Mutations in a minibinder against a Helcococcus kunzii protein

The target was the gamma-glutamylcyclotransferase AIG2-like domain-containing protein from Helcococcus kunzii.

Target sequence: MKKYIAYGSNLNDEFMRDMGHQGECLAIGAIRNSRIRFRGNGYLNLEIEVGEDEVPVAIWEIDTEVEKNIDIYERFPELYSKVDITVKTDDGLVEGFAYIMNEPASKVPAVPEKWYVDVVTKGYEFRHFDKHALNLALEEIGIIG

Starting binder sequence: MIIVEPEYQGEVGTYKIESSENLRYFLYMAFDRGYDTVTVTAIEDGKEYTADVSFRDGKFIFSSKSPEESREKVKKLVNAD

Co-folded model of the target and the binder:
């Protein structure tokens, strides 16, 4: 079992069930010194950025079959890499991994489709996350002002 | 039940999609990530209806190599509201 850290569409229980995951997420938390931004073909990327910003995340305990499905979904290792990340939770620090876009897509700003913004927003609402991190990403690309 | 099976580097992912809305989202993400064709299977009353789906010019295309009944079942699911 590995700890997978989700910051985009996989905040939703439905999407993780689609991947073959049974049950609920292990925990929620935040990644310090980070931002999310819309990159590549209009999907979120997690970016380390020293400062006051944090990214809220869900932590999933996954088996090898679920990991294979997420790898294929993310087109690992061609489009995304797995990066070890420390998450701050109410019960302390948790180590896991996240999928982060490879260059050059990771450096290309992109406007997301409305359906994708809606999916991520529903995930934030379902998790009761403060939308600051998402709003900063949306403001940067001009969707909200 | 809806099963979606993209193939990447000789490995096949298996995704059990619960709704037509999530099926469309999965397909958009897959085709945006460069998948050419994705196999979709609808399971109704114990019968399997399998069609290969691709994406061109903003539209889902259902392979003529798949049986007509299967194409129509999968097409109906993809386009359902």
């Amino acid at each position: 079992m590995k700890k997978y850290i989700a910051y985009g569409s996989n905040l939703n229980d439905e999407f993780m069930r689609d991947m073959g995951h049974q049950g609920e997420c292990l925990a929620i938390g935040a990644i310090r010194n980070s931002r999310i931004r819309f990159r590549g073909n209009g999907y979120l990327n997690l970016e380390i950025e020293v400062g006051e910003d944090e990214v809220p995340v869900a932590i999933w305990e996954i088996d090898t079959e679920v990991e294979k499905n997420i790898d294929i979904y993310e087109r690992f290792p061609e489009l995304y890499s797995k990066v070890d990340i420390t998450v701050k939770t109410d019960d302390g620090l948790v180590e896991g991994f996240a999928y982060i876009m490879n260059e050059p897509a990771s450096k290309v700003p992109a406007v997301p489709e409305k359906w994708y913004v809606d999916v991520v927003t529903k995930g934030y609402e379902f998790r009761h996350f403060d939308k600051h991190a998402l709003n900063l990403a949306l403001e940067e690309i001009g969707i909200i002002g | 039940m809806i099963i979606v099976e993209p193939e990447y580097q000789g490995e096949v992912g298996t995704y059990k999609i619960e709704s037509s809305e999530n099926l469309r989202y999965f397909l958009y993400m897959a085709f945006d990530r460069g998948y050419d064709t994705v196999t979709v299977t609808a399971i109704e009353d114990g019968k399997e209806y399998t069609a290969d789906v691709s994406f061109r010019d903003g539209k889902f295309i259902f392979s003529s190599k798949s049986p007509e009944e299967s194409r129509e079942k999968v097409k109906k699911l993809v386009n359902a509201d």

All structures and outcomes described here were computed, and none was measured.

The first mutant carried Y35F, in a binder loop, and per the prediction it appeared to boost binding over the starting design. The tyrosine had hydrogen-bonded to the backbone of target I72 and rested against R75. Phenylalanine, lacking the hydroxyl, gave up that bond but packed against target I72, Y73 and R75 together. Elsewhere, binder F26 gained a backbone hydrogen bond to target Y73, while binder P6, Y8 and T14 lost contacts. The ring may have settled better without a hydroxyl to satisfy. This mutant became the current lead.

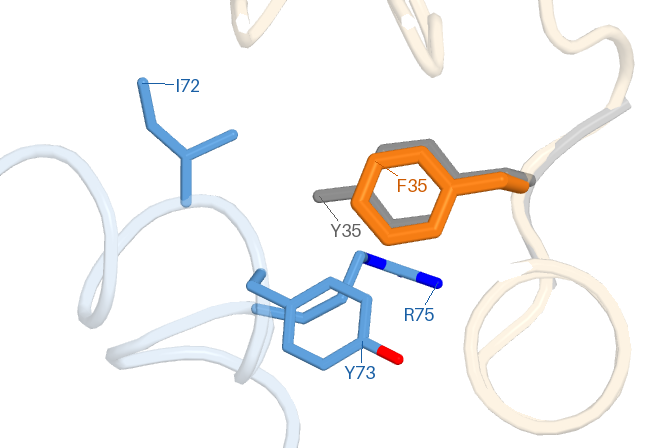
Y35F beside target I72, Y73 and R75, with the old side chain in gray, the new one in orange and target residues in blue. Here and below, any dashes link polar atoms that lie close in one sampled model; a bond that most other predictions lack is treated as absent in the text.

R33N, in the binder's first helix, was modeled next and appeared to enhance binding. Arginine had formed a salt bridge with target E74 and lain against Y73, E74 and L79. Asparagine lost the bridge, kept the L79 contact and the backbone hydrogen bond to target R75, and bonded to the backbone of Y73. Binder Y8 also gained hydrogen bonds to target R75 and E78. A short amide that reached the target's main chain was apparently worth more here than a long charged side chain. R33N was carried forward.

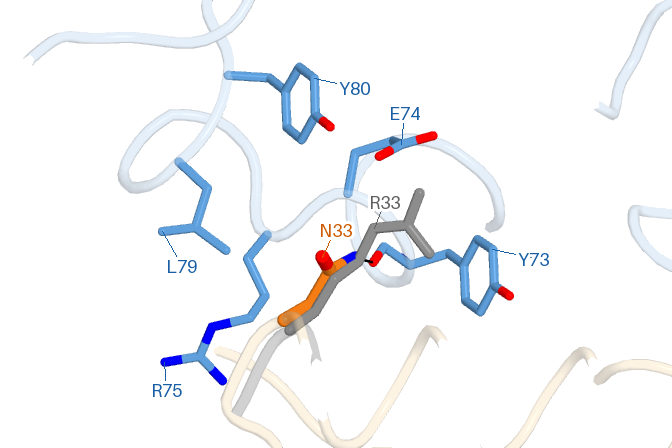
R33N with target Y73, E74, R75, L79 and Y80.

According to the prediction, Y8E, in the binder's first strand, made it far worse at holding the target. Tyrosine had packed against target R75 while hydrogen-bonding to that residue's backbone and to E78. Glutamate formed a salt bridge with R75, but lost those hydrogen bonds and put a negative charge near E78. The likely lesson was that a charge has to suit all its neighbors, not just one partner. The mutation was dropped.

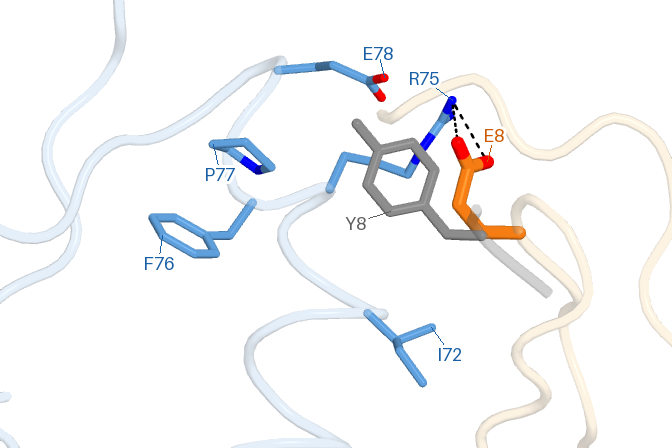
Y8E with target I72, R75, F76, P77 and E78.

For the binder loop mutation E18A, computed binding was on par with the current lead. Glutamate had paired with target R17 but also sat near the like-charged E14. Alanine had neither interaction and made a backbone hydrogen bond to target D18. Attraction and repulsion may have roughly canceled, and the lead kept its glutamate.

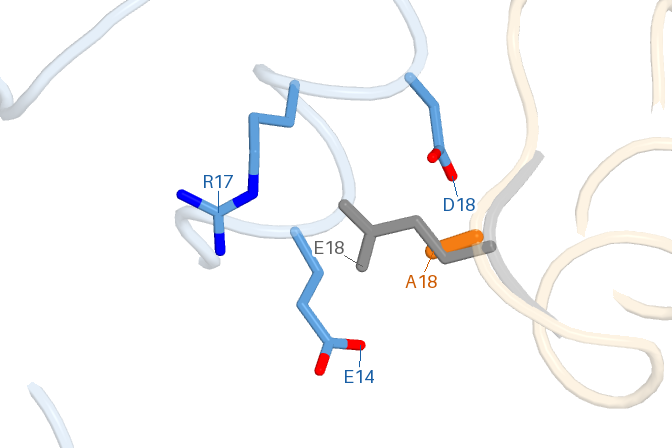
E18A with target E14, R17 and D18.

Q9M, also in a binder loop, appeared neutral in the calculation. Glutamine had only grazed target F76 and P77, and methionine only grazed P77. A more hydrophobic side chain presumably offered little with so little surface to bury, and it was not adopted.

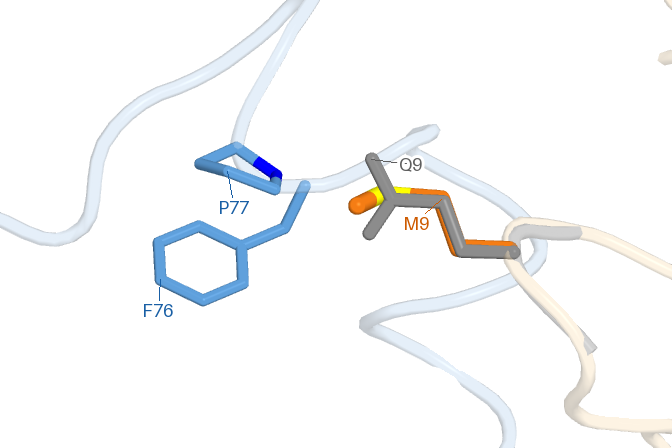
Q9M with target F76 and P77.

When F26H was modeled in the binder's first helix, it appeared to impair binding severely. Phenylalanine had packed against target Y73 and made a backbone hydrogen bond to it. Histidine kept both, reached target F15 and D18, and hydrogen-bonded to D18, although binder Y8 lost its bond to the target R75 backbone and binder E18 its salt bridge. The local contacts did not explain the result. One possibility was the cost of burying a polar ring among aromatic neighbors. F26 stayed.

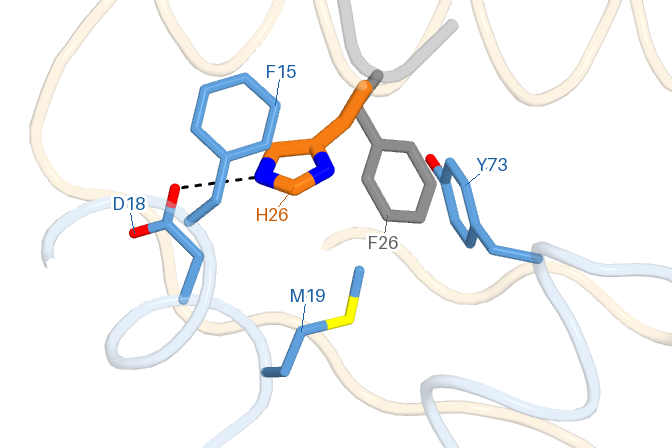
F26H with target F15, D18, M19 and Y73.

The prediction for F35N was a binder worse at holding the target. Where phenylalanine had touched target I72, Y73 and R75, asparagine made no lasting contact. Binder P6 and Y8 now leaned on target I72, but Y8 lost its bond to the R75 backbone and binder Y15 no longer packed against target Y73. The lead was unchanged.

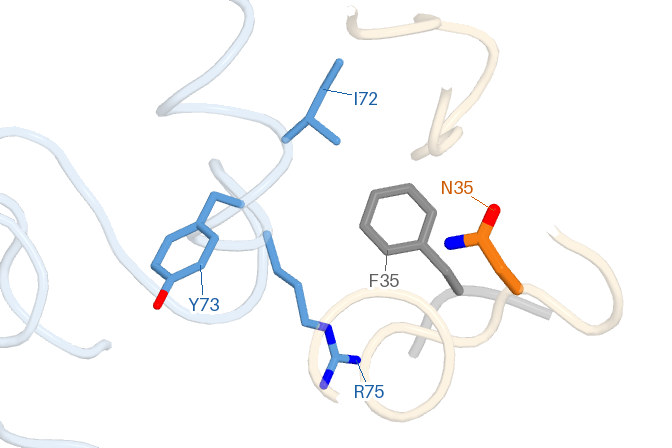
F35N with target I72, Y73 and R75.

The F35Y mutant restored the original residue, and its predicted binding was weaker than that of the current lead. Tyrosine regained its hydrogen bond to the target I72 backbone and packed against I72 and R75, but left Y73. The hydrogen bonds from binder F26 to target Y73 and from binder Y8 to target R75 also disappeared. This agreed with the first mutant, and phenylalanine was retained.

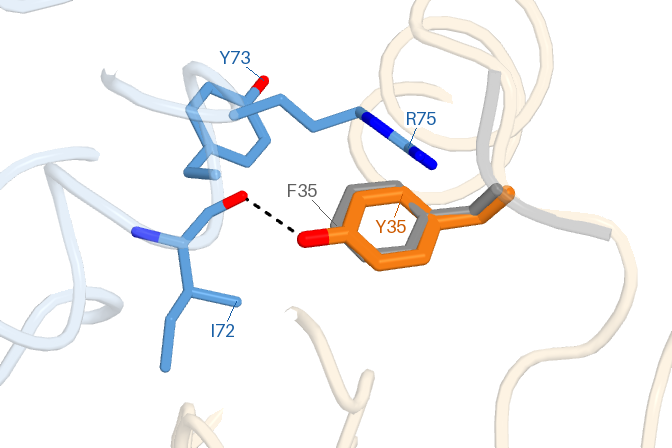
F35Y with target I72, Y73 and R75.

Per the model, E11Y, in the binder's second strand, appeared to compromise binding badly. Both glutamate and tyrosine packed against target I72, and no other contact changed, so the contacts gave no explanation. The mutation was discarded.

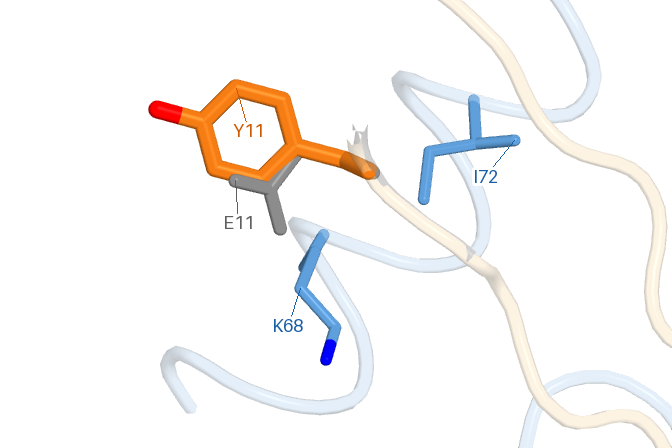
E11Y with target K68 and I72.

N33Q was modeled next, and it appeared to impair binding greatly. Glutamine kept the backbone hydrogen bond to target R75 and the contact with L79, but lost asparagine's bond to the Y73 backbone. Binder F26 and F35 also lost contacts with target Y73, and binder Y8 its bond to R75. Glutamine offers the same amide one methylene farther out, which suggested that reach mattered. Like the arginine that asparagine had replaced, it missed the Y73 backbone. N33 stayed.

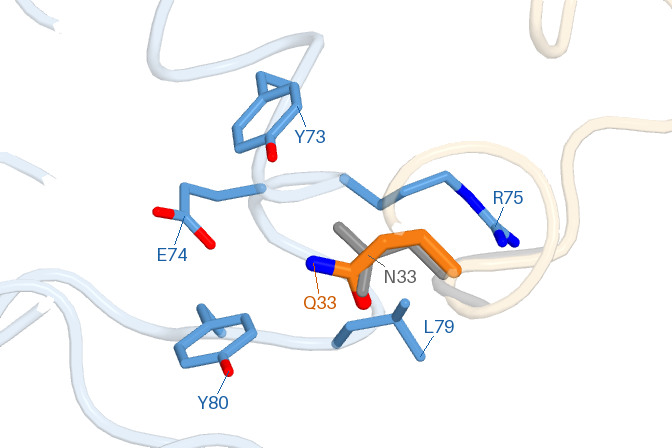
N33Q with target Y73, E74, R75, L79 and Y80.

According to the prediction, M29K, in the first helix, made the binder better at holding the target. Methionine had lain against target Y43, Y73 and Y116. Lysine lost Y116, kept the other tyrosines and formed a salt bridge with target E74, which had lost its arginine partner in R33N. Lysine probably suited the site because its hydrocarbon stem could pack against rings while its charged tip met the carboxylate. This mutant became the current lead.

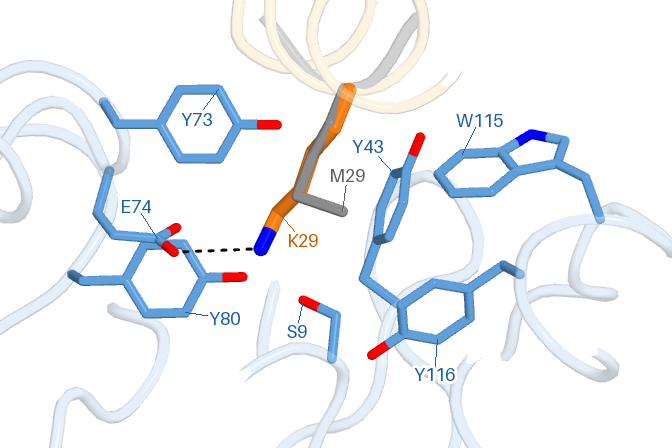
M29K with target S9, Y43, Y73, E74, Y80, W115 and Y116.

For F35L, computed binding was far weaker than that of the new lead. Leucine touched only target R75, giving up phenylalanine's contacts with I72 and Y73. Binder Y15 lost both its packing and its hydrogen bond with target Y73, and binder Y8 its bond to R75. Hydrophobicity alone was evidently no substitute for the ring, and the mutation was dropped.

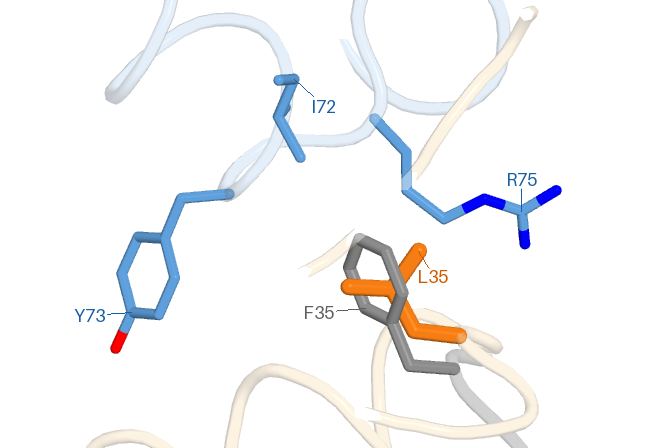
F35L with target I72, Y73 and R75.

E18A, now on the lead containing K29, again appeared neutral in the calculation. Alanine gave up the salt bridge and packing with target R17, escaped the charge clash with E14, and instead touched E14 and made a backbone hydrogen bond to target D18. It was not carried forward.

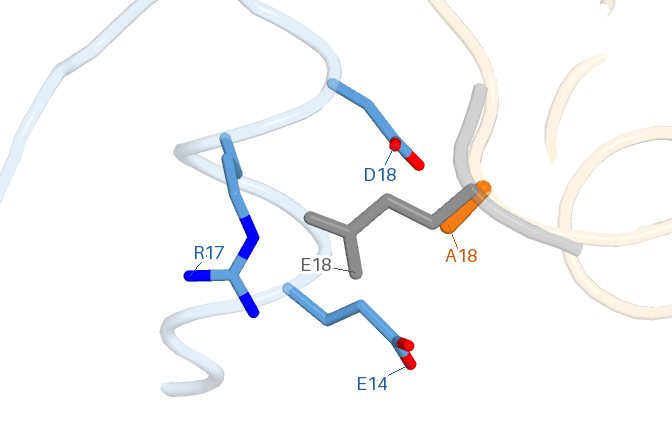
E18A with target E14, R17 and D18.

Modeling F35S appeared to leave binding essentially unaffected. Serine held none of the ring's contacts with target I72, Y73 and R75, while binder P6 and Y8 packed against I72 and binder N22 against target F15. Compensation was conceivable, but P6 and Y8 had gained the same I72 contacts in F35N, which fared worse on the previous lead. The contacts therefore did not account for this tolerance. F35 remained.

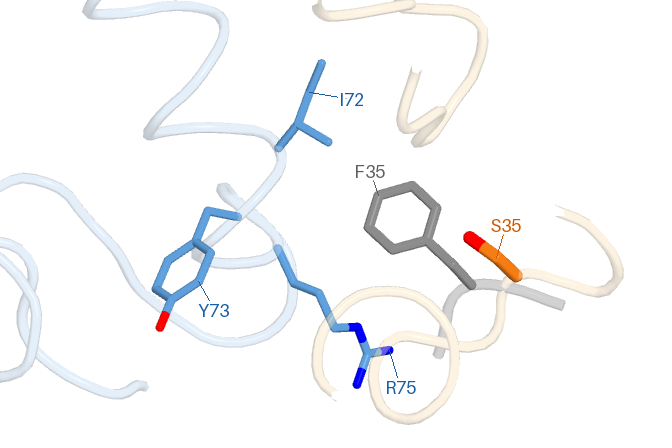
F35S with target I72, Y73 and R75.

By the prediction, E18G made the binder no better or worse at holding the target. Like alanine, glycine lost both the pairing with target R17 and the repulsion from E14, and bonded to target D18 through its backbone. The side chain here thus seemed to contribute little overall, and the lead was unchanged.

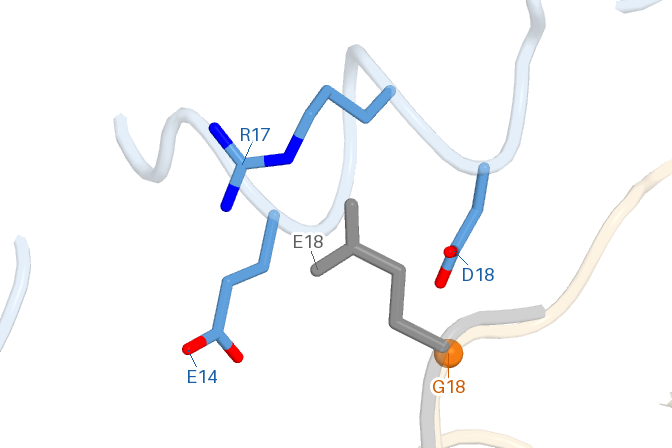
E18G with target E14, R17 and D18.

The F35E mutant had predicted binding on par with the current lead. Glutamate lost the ring's packing and made no stable target contact, even with R75 nearby. Binder P6 and Y8 again met target I72, and binder E21 formed a salt bridge with target K122, while binder Y15 lost its hold on target Y73. No simple rule of size or polarity explained why serine and glutamate were tolerated when asparagine and leucine were not. The mutation was not kept.

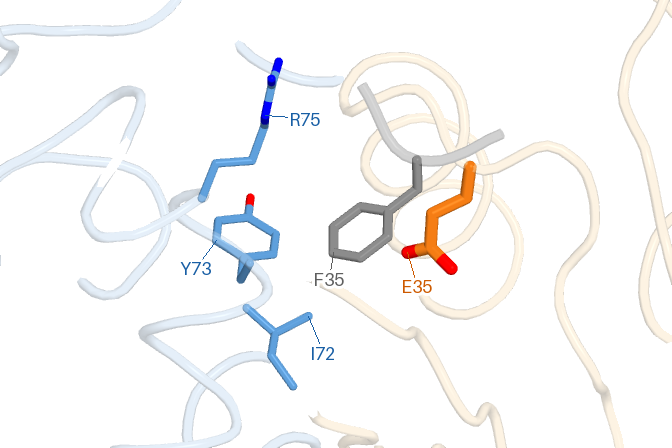
F35E with target I72, Y73 and R75.

Per the model, P6L, in the binder's first strand, appeared to boost binding. Proline had only brushed target I72, whereas leucine packed against both I72 and Y73. Binder F26 also reached target M19, though binder Y15 lost its hydrogen bond to the Y73 backbone. The longer nonpolar side chain probably covered hydrophobic surface that proline had left exposed. P6L was carried forward.

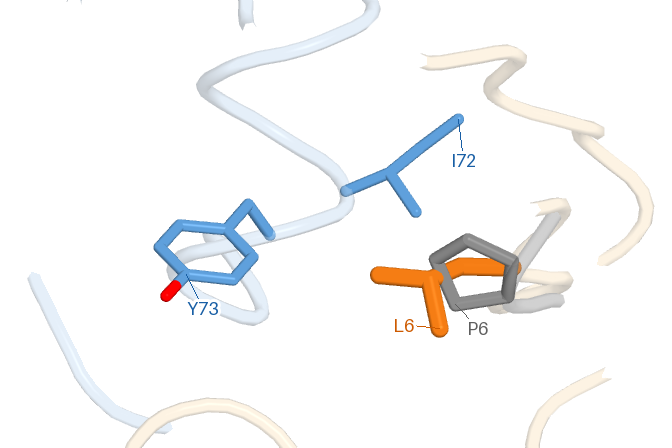
P6L with target I72 and Y73.

The best design overall combined Y35F, R33N, M29K and P6L. It was predicted to bind far better than the starting design, with a confidently modeled interface.

Final binder sequence: MIIVELEYQGEVGTYKIESSENLRYFLYKAFDNGFDTVTVTAIEDGKEYTADVSFRDGKFIFSSKSPEESREKVKKLVNAD

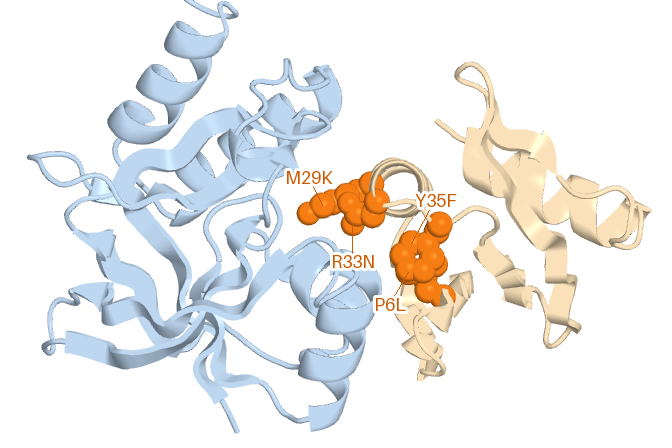
The final complex, with the target in pale blue, the binder in pale orange and side chains that differ from the start as orange spheres.

Taken together, the predictions favored a binder that gripped the target from I72 to R75. Target I72 and Y73 were best served by nonpolar side chains: leucine at binder position 6 and phenylalanine at 26 and 35, although 35 also tolerated serine and glutamate. Binder position 33 favored asparagine, placed to bond to the Y73 backbone, and position 29 favored lysine, which packed against target tyrosines and paired with E74. Binder Y8 suited the mixed charges of target R75 and E78. Binder Y15, Y25, Y28 and D32 also lined the interface, with Y25 and Y28 against target W115, but were never mutated, so their preferences remained unknown. Binder positions 9 and 18 were indifferent to the changes tried.

The predictions argued against placing a negative charge at binder position 8 beside target E78, a polar histidine at 26, or a longer glutamine or arginine at 33. They also disfavored tyrosine at 11 and leucine, asparagine or tyrosine at 35. They favored a new salt bridge where it preserved most of the existing packing, and not where it cost hydrogen bonds and brought like charges together.